# Side-chain changes in a nanobody against a Dinghuibacter DUF7674 protein

The target is a DUF7674 domain-containing protein from Dinghuibacter.

Target sequence: MGFGPEHRMINQYEVAACLKDELPQVSRGLSPLAALDVVANIQELTDYARKMASLMNLKEVRKCMVFAEKMYGKGNKYVRDVIENVFVFSFSTLFLGDRPRRKQLQALIPLSLYSVYVRQITAP

Starting nanobody, numbered sequentially along the chain: QVQLVETGGGSVQAGDSLTLSCAASERLSNYDYIGWYRQVPGKEREPVAALRVRTGIPNYADSVEGRFTISRDNAKNTMYLRMSSLKPEDTAVYYCAAATKRSDGVIDEYWGQGTQVTVSS

The two are predicted to dock like this:
Amino acid sequence: MGFGPEHRMINQYEVAACLKDELPQVSRGLSPLAALDVVANIQELTDYARKMASLMNLKEVRKCMVFAEKMYGKGNKYVRDVIENVFVFSFSTLFLGDRPRRKQLQALIPLSLYSVYVRQITAP
Amino acid sequence: QVQLVETGGGSVQAGDSLTLSCAASERLSNYDYIGWYRQVPGKEREPVAALRVRTGIPNYADSVEGRFTISRDNAKNTMYLRMSSLKPEDTAVYYCAAATKRSDGVIDEYWGQGTQVTVSS
Repeated sequence: MGFGPEHRMINQYEVAACLKDELPQVSRGLSPLAALDVVANIQELTDYARKMASLMNLKEVRKCMVFAEKMYGKGNKYVRDVIENVFVFSFSTLFLGDRPRRKQLQALIPLSLYSVYVRQITAP
Repeated sequence: QVQLVETGGGSVQAGDSLTLSCAASERLSNYDYIGWYRQVPGKEREPVAALRVRTGIPNYADSVEGRFTISRDNAKNTMYLRMSSLKPEDTAVYYCAAATKRSDGVIDEYWGQGTQVTVSS
């Protein structure tokens, strides 16, 4: 039993509002004219997640991962593509430090996003 | 002081086209974003179109996608909004705007005075 085609997906026009509601600390770093620019919104999320990861602020990194998972799981094709190409693509540079620190950060990646990452690094 | 001046508003019939212009007192390359908002009386301003200056990539509100085009002429320090297939729902005061992010992270935003667009049935 799954959802039918009438199940409403998050579209590209809703991402900025979701970000403002769920991660206002990220949204405050964006121009009001960026409200329509999904790539810019997800890039700001990515930059924030990278900063929090460098500080080992696992709580804030987890918030970013949960938000990105929500956009990916509920988003239309455009939103999903931006999550893949901006947020997930950044994972190769997101985790710095020794192996225990990298493992802690990697454990925060939701399964759906980790699957995307594996496909990206194993693609021909 | 940055100044943005809109021109080109007016009254037209549904289905008509209009082009709005916005002259800036500074080079457009000084901004991170340029764009257009609109406001219907009694409602909050809403974004219509924006252009990321560095890349030239435009973004549009759902309600105008496919009908409106934002563009710019850097030599004239002017941005444009070409509005086609106008509908009565597009009736509003249109504001051009520009924004930049300072090195300390603070967002500076600049707004024009607005120009009325009225679309009759």

All structures and effects described here come from computation, and none has been measured in an experiment.

## The CDRs facing target Asp37 and Glu44

Step 1 puts threonine in place of the binder's Tyr33 (CDR1) and leucine in place of Ala50 (CDR2). Predicted affinity falls sharply. Tyr33 had rested against target Leu33, Ala34 and Asp37 and hydrogen-bonded to that aspartate, while Ala50 only grazed target Leu33 and Leu36. Threonine may be too short and leucine too bulky, but the variant has no reliable pose to check this against. The starting design stays.

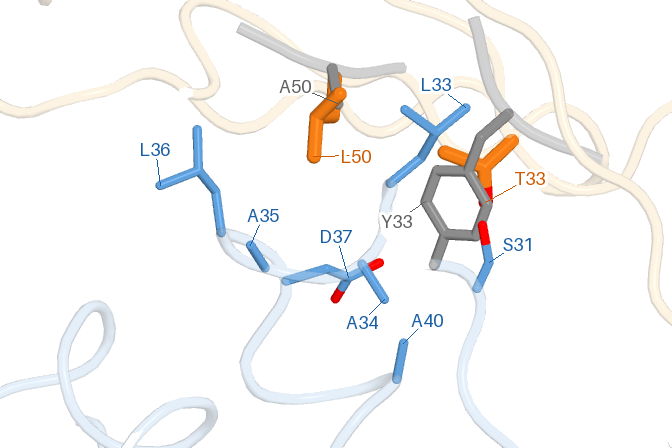
Threonine in place of Tyr33 and leucine in place of Ala50 near target Leu33, Leu36 and Asp37, with old side chains gray, new ones orange and target residues blue. Each close-up shows one of several predicted models, with close polar atoms joined by dashes; the description keeps to bonds found in a majority of the models.

Step 2 tries isoleucine in place of Arg52 (CDR2) and threonine in place of Lys101 (CDR3). The modelled interaction gets much weaker, and both are dropped. Arg52 only brushed the target, but Lys101 formed a salt bridge with target Glu44 and a hydrogen bond to the backbone of target Gly29. No convincing complex emerges. Threonine has neither lysine's reach nor its charge, which makes it a plausible cause, though Ile52 may contribute.

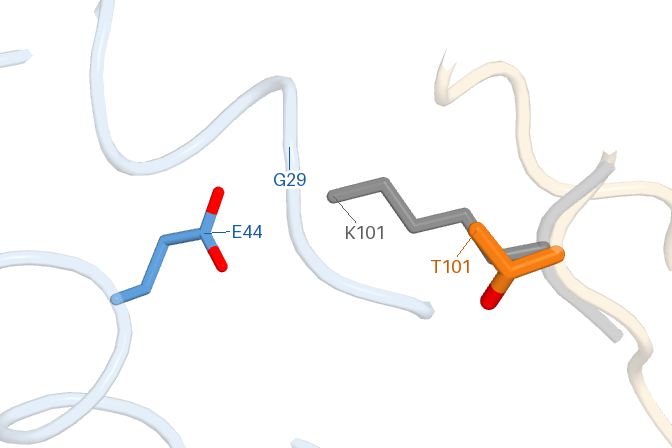
Threonine in place of Lys101, overlaid on the earlier design's pose, with target Gly29 and Glu44.

In step 3, arginine goes in place of Asn59 (CDR2) and asparagine in place of Lys101. Computed binding goes far down, so the starting design remains. Asn59 had lain against target Leu36 and Asp37, where arginine may be too large, and neutral Asn101 cannot replace the salt bridge to target Glu44. Both readings are inferences, since the variant's placement is uncertain.

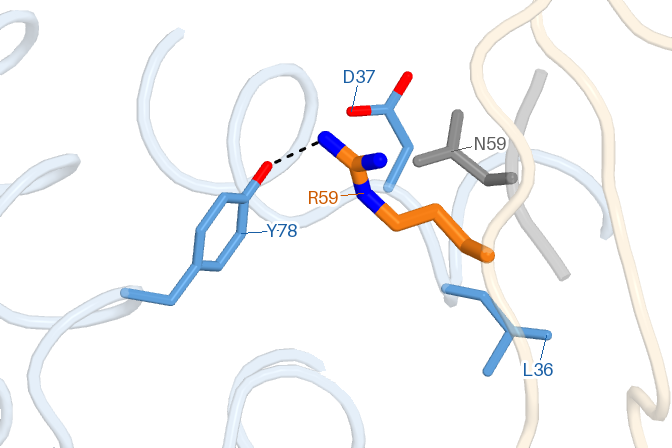
Arginine in place of Asn59, with target Leu36, Asp37 and Tyr78.

## CDR3 and its surroundings near target Ser31

Step 4 puts aspartate in place of Ala99 and proline in place of Ser103, both in CDR3. The pair is expected to enhance affinity and gives the best design so far. Ala99 hardly reached the target, whereas Asp99 sits against target Ser31 and hydrogen-bonds both to it and to the backbone of target Leu33. A short carboxylate is a good acceptor for hydroxyl and backbone NH groups, which probably outweighs the lost contact between binder Ala97 and target Leu33. Position 103 makes no lasting contact either way, though proline could help by stiffening the loop.

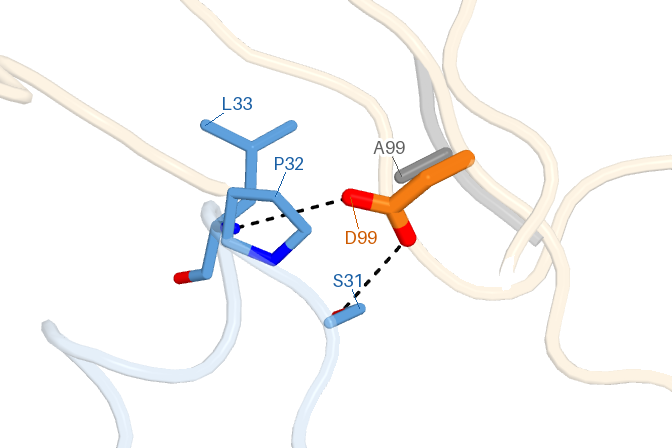
Aspartate in place of Ala99, with target Ser31, Pro32 and Leu33.

Step 5 adds threonine in place of Ile57 (CDR2) and tyrosine in place of Thr100 (CDR3). Predicted affinity rises, and both changes are carried forward. Neither position touches the target consistently, before or after. Framework Glu65 newly settles against target Tyr13, which might reflect a small shift in orientation, but the contacts offer no direct explanation.

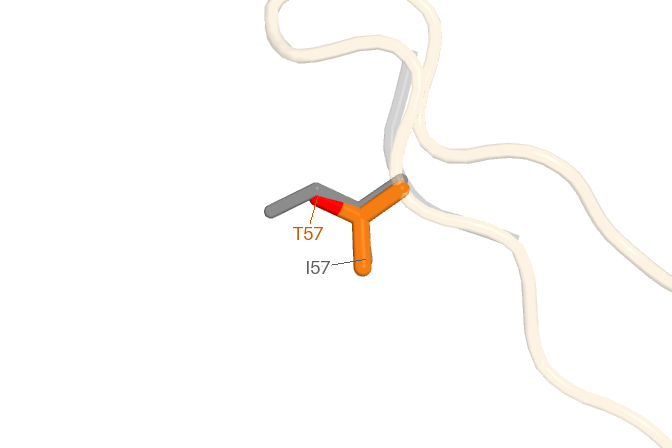
Threonine in place of Ile57, with no target residue near enough to show.

With phenylalanine in place of Asn59 and tryptophan in place of Asp99, step 6 is predicted to destabilize the complex greatly. Phe59 meets target Leu36 and Asp37 just as asparagine did. Trp99 still lies along target Ser31, Pro32 and Leu33, but the aspartate's hydrogen bonds are gone, and binder Glu65 leaves target Tyr13. This suggests that bulk at 99 cannot stand in for polar bonds. Neither change is kept.

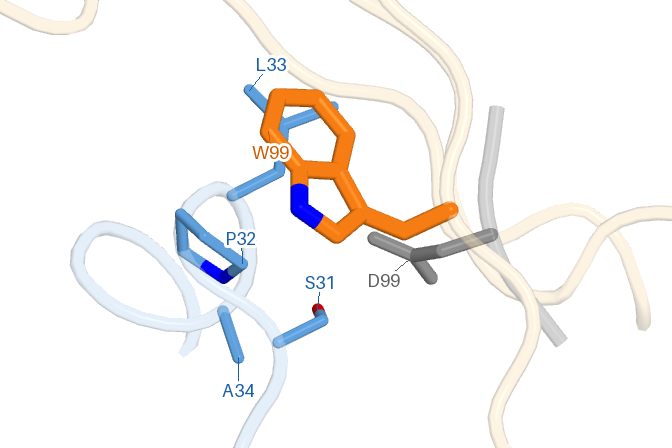
Tryptophan in place of Asp99, with target Ser31 through Ala34.

## CDR1 over target Leu33 and Ala34

Step 7 places leucine where the binder has Tyr33 and tryptophan in place of its CDR1 neighbour Ile34. Computed binding is about unchanged, and the best design so far stays as it is. The new leucine covers target Leu33 and Ala34 but gives up the hydrogen bond to target Asp37, so that bond appears dispensable here. Ile34 had only skimmed target Leu33, and Trp34 has no regular contact. Elsewhere, binder Pro47 gains contact with target Leu33, while Asp99 fits less closely against target Ser31.

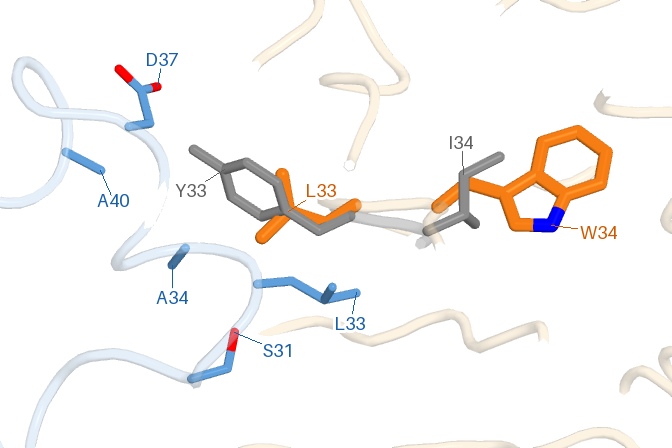
Leucine in place of Tyr33 and tryptophan in place of Ile34, with target Leu33, Ala34 and Asp37.

Step 8 puts proline in place of both Tyr33 and Ile34. Predicted affinity drops steeply, and the pair is discarded. The ring that covered target Leu33, Ala34 and Asp37 is removed, and no dependable binding mode is found. Proline lacks a backbone NH, so consecutive prolines may also distort the strand leading out of CDR1.

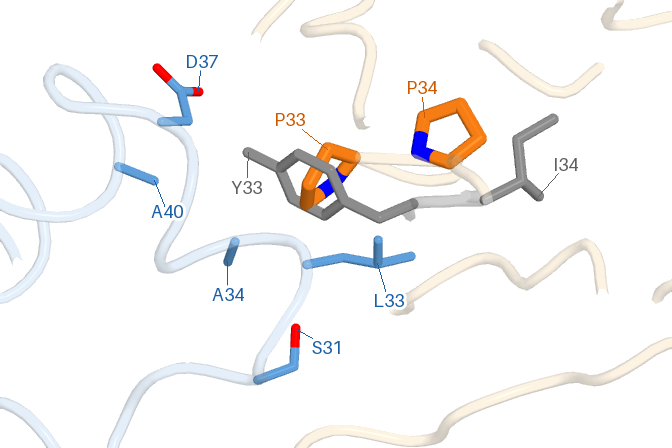
Prolines in place of Tyr33 and Ile34, with target Leu33, Ala34 and Asp37.

Proline in place of Gly35 (CDR1) and arginine in place of Asn59 make up step 9. The modelled interaction becomes far weaker, and neither is retained. Gly35 was just within reach of target Leu33, and Asn59 leaned on target Leu36 and Asp37. Larger residues could crowd this patch, and proline could strain the backbone, but the complex is too uncertain to tell.

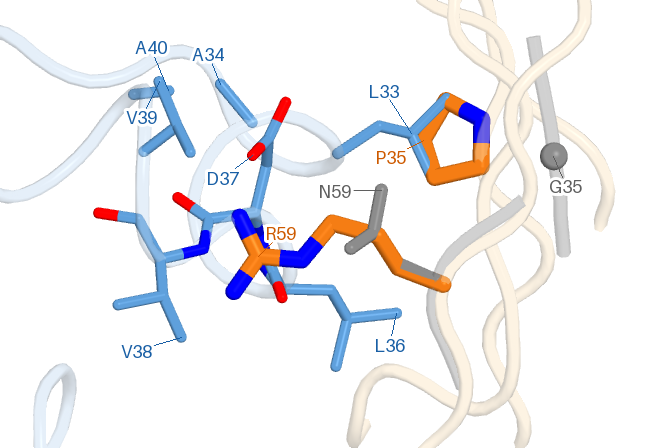
Arginine in place of Asn59 and proline in place of Gly35, overlaid on the earlier design's pose, with target Leu33, Leu36 and Asp37.

## The loops along target Ser31 to Asp37

Step 10 tries tyrosine in place of Asp99 and phenylalanine in place of Glu109, both in CDR3. They are expected to reduce affinity severely and are left behind. Glu109 had rested on target Pro32, beside the hydrogen bonds made by Asp99. Aromatic rings often stack well on proline, yet this variant cannot be placed with confidence. Losing the compact acceptor at 99 is a likely factor.

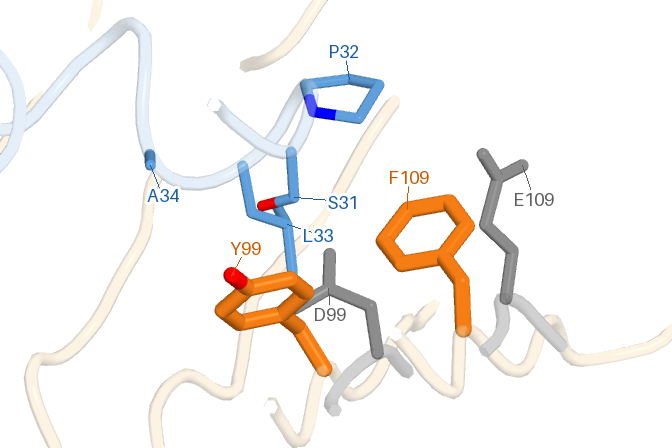
Tyrosine in place of Asp99 and phenylalanine in place of Glu109, with target Ser31, Pro32 and Leu33.

Step 11 combines arginine in place of Tyr33 with tryptophan in place of Asp99. Computed binding goes down heavily, so the best design so far is unchanged. Arginine could in principle pair with target Asp37, but no trustworthy pose supports that. It would also put a charge where tyrosine covered the target's nonpolar Leu33 and Ala34, while tryptophan removes the carboxylate that bonded to target Ser31.

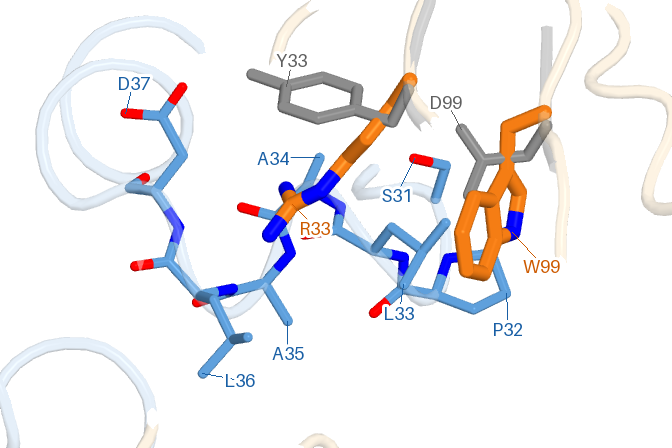
Arginine in place of Tyr33 and tryptophan in place of Asp99, overlaid on the earlier design's pose, with target Ser31 through Asp37.

In step 12, asparagine goes in place of Arg52 and tryptophan in place of Asp99. Predicted affinity falls a long way, and both are rejected. In the best design so far, Arg52 now forms a salt bridge with target Asp37. The variant, which finds no settled pose, lacks both that positive charge and the acceptor at 99. Either loss could matter.

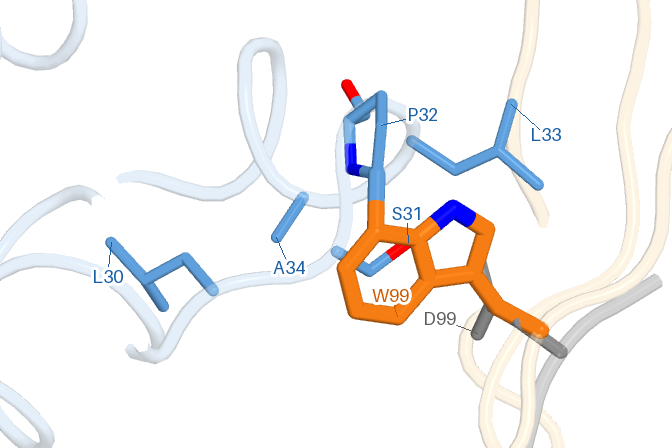
Tryptophan in place of Asp99, with target Leu30 through Ala34.

Step 13 uses glutamine in place of Tyr33 and tyrosine in place of Asp99. This is predicted to destabilize the complex strongly and is not adopted. Gln33 stays on target Leu33 and Ala34 and bonds to the latter's backbone, but loses target Asp37. Tyr99 touches target Ser31 without hydrogen bonding. Framework Tyr37 takes over the bond to the backbone of target Leu33, while Glu65 parts from target Tyr13. The new backbone bonds apparently do not make up for the losses.

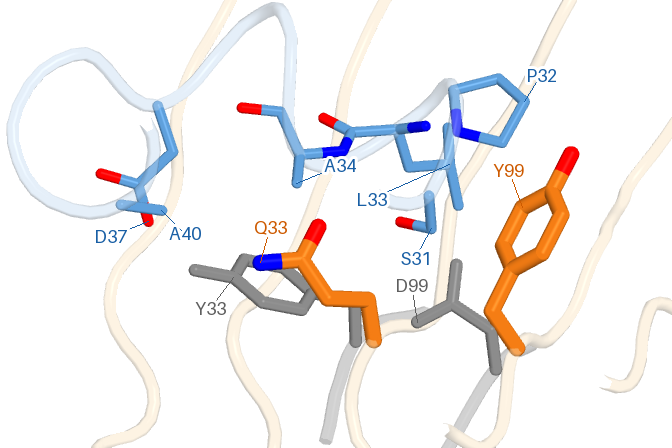
Glutamine in place of Tyr33 and tyrosine in place of Asp99, with target Ser31, Leu33, Ala34 and Asp37.

## The rim near target Gly29 and the outer loop positions

Step 14 puts histidine in place of Tyr33 and threonine in place of Ile107 (CDR3). The modelled interaction gets weaker, and the changes are set aside. Histidine keeps tyrosine's contacts, including the hydrogen bond to target Asp37. Ile107 had pressed against target Ser31, but threonine only brushes it and target Gly29. Binder Glu109 gains contact with that serine, while Lys101 loses its bond to the Gly29 backbone. A loosened CDR3 edge seems the likelier cause, although histidine cannot be ruled out.

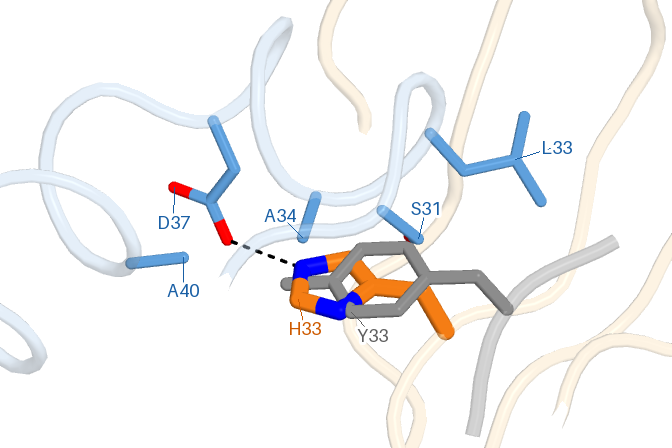
Histidine in place of Tyr33, with target Leu33, Ala34 and Asp37.

Step 15 tries phenylalanine in place of the binder's Tyr31 (CDR1) and serine in place of Asp104 (CDR3). Computed binding goes up, making this the best design so far. Neither position has a persistent contact with the target in either form, so the contacts do not explain the gain. An effect on loop shape or overall charge is possible.

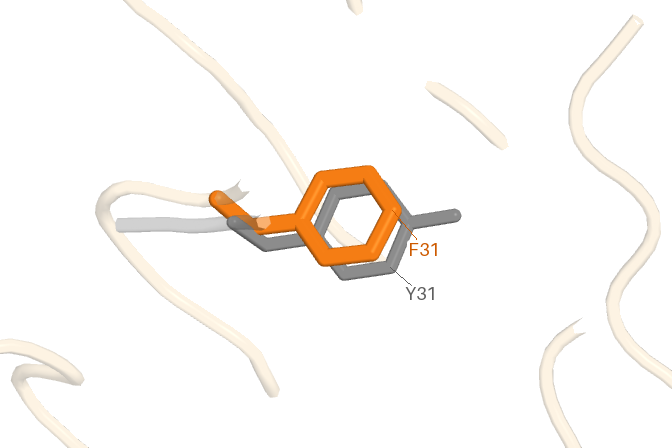
Phenylalanine in place of Tyr31, with no target residue near enough to show.

Step 16 brings isoleucine in place of Ala50 and threonine in place of Ile107. Predicted affinity falls sharply, and neither is kept. Ala50 by now nestles against target Leu33, whereas Ile50 meets target Leu36 instead. Ile107 covered target Leu30 and Ser31, but threonine scarcely reaches the serine. Binder Asp99 gains packing against target Leu33, yet framework Tyr37 and Pro47 come off target Pro32, and Asp62 moves from target Tyr13 to Asn11. Extra bulk at 50 may be tilting the binder as its CDR3 edge loses grip.

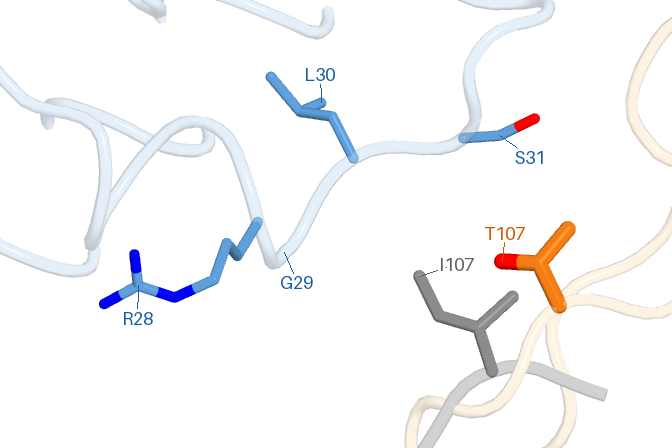
Threonine in place of Ile107, with target Arg28 through Ser31.

## The interface as a whole

The best design overall comes from step 15, with a predicted affinity far above that of the start. It carries Phe31, Thr57, Asp99, Tyr100, Pro103 and Ser104. Its interface is modelled with confidence, and among these new residues only Asp99 steadily contacts the target.

Final sequence: QVQLVETGGGSVQAGDSLTLSCAASERLSNFDYIGWYRQVPGKEREPVAALRVRTGTPNYADSVEGRFTISRDNAKNTMYLRMSSLKPEDTAVYYCAADYKRPSGVIDEYWGQGTQVTVSS

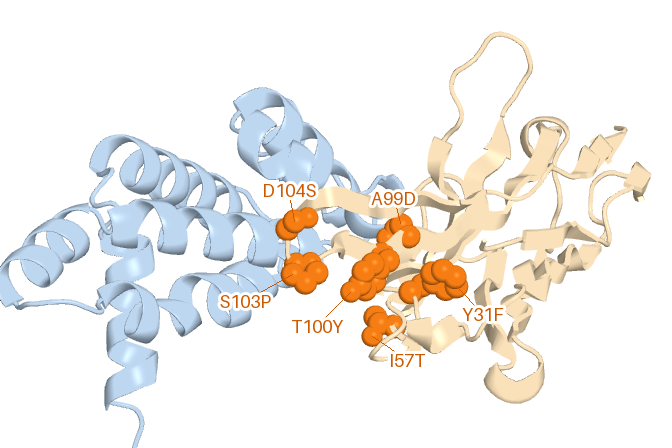
The whole final complex, with the target pale blue, the binder pale orange and side chains that differ from the start as orange spheres.

The predictions favor a binder that covers the target's Pro32, Leu33, Ala34 and Leu36 with largely nonpolar surface and sets polar partners around them. Binder Tyr33, Ala50 and framework Tyr37 and Pro47 supply the cover. Position 33 appears to suit tyrosine or a sizeable hydrophobic residue, since leucine is tolerated alongside Trp34.

Around that patch, the favored binder residues are a short acceptor, Asp99, at target Ser31, and long positive side chains, Arg52 and Lys101, opposite target Asp37 and Glu44. Compact Asn59 lies by target Leu36, hydrophobic Ile107 rests on target Leu30 and Ser31, and framework Asp62 and Glu65 meet target Tyr13.

The predictions argue most consistently against aromatic residues at 99. They also disfavor designs with prolines at 33 to 35, threonine, arginine or glutamine at 33, more bulk at 50 or 59, neutral residues at 52 or 101, or threonine at 107. Every change comes paired with another, so each of these preferences is an inference about an individual position.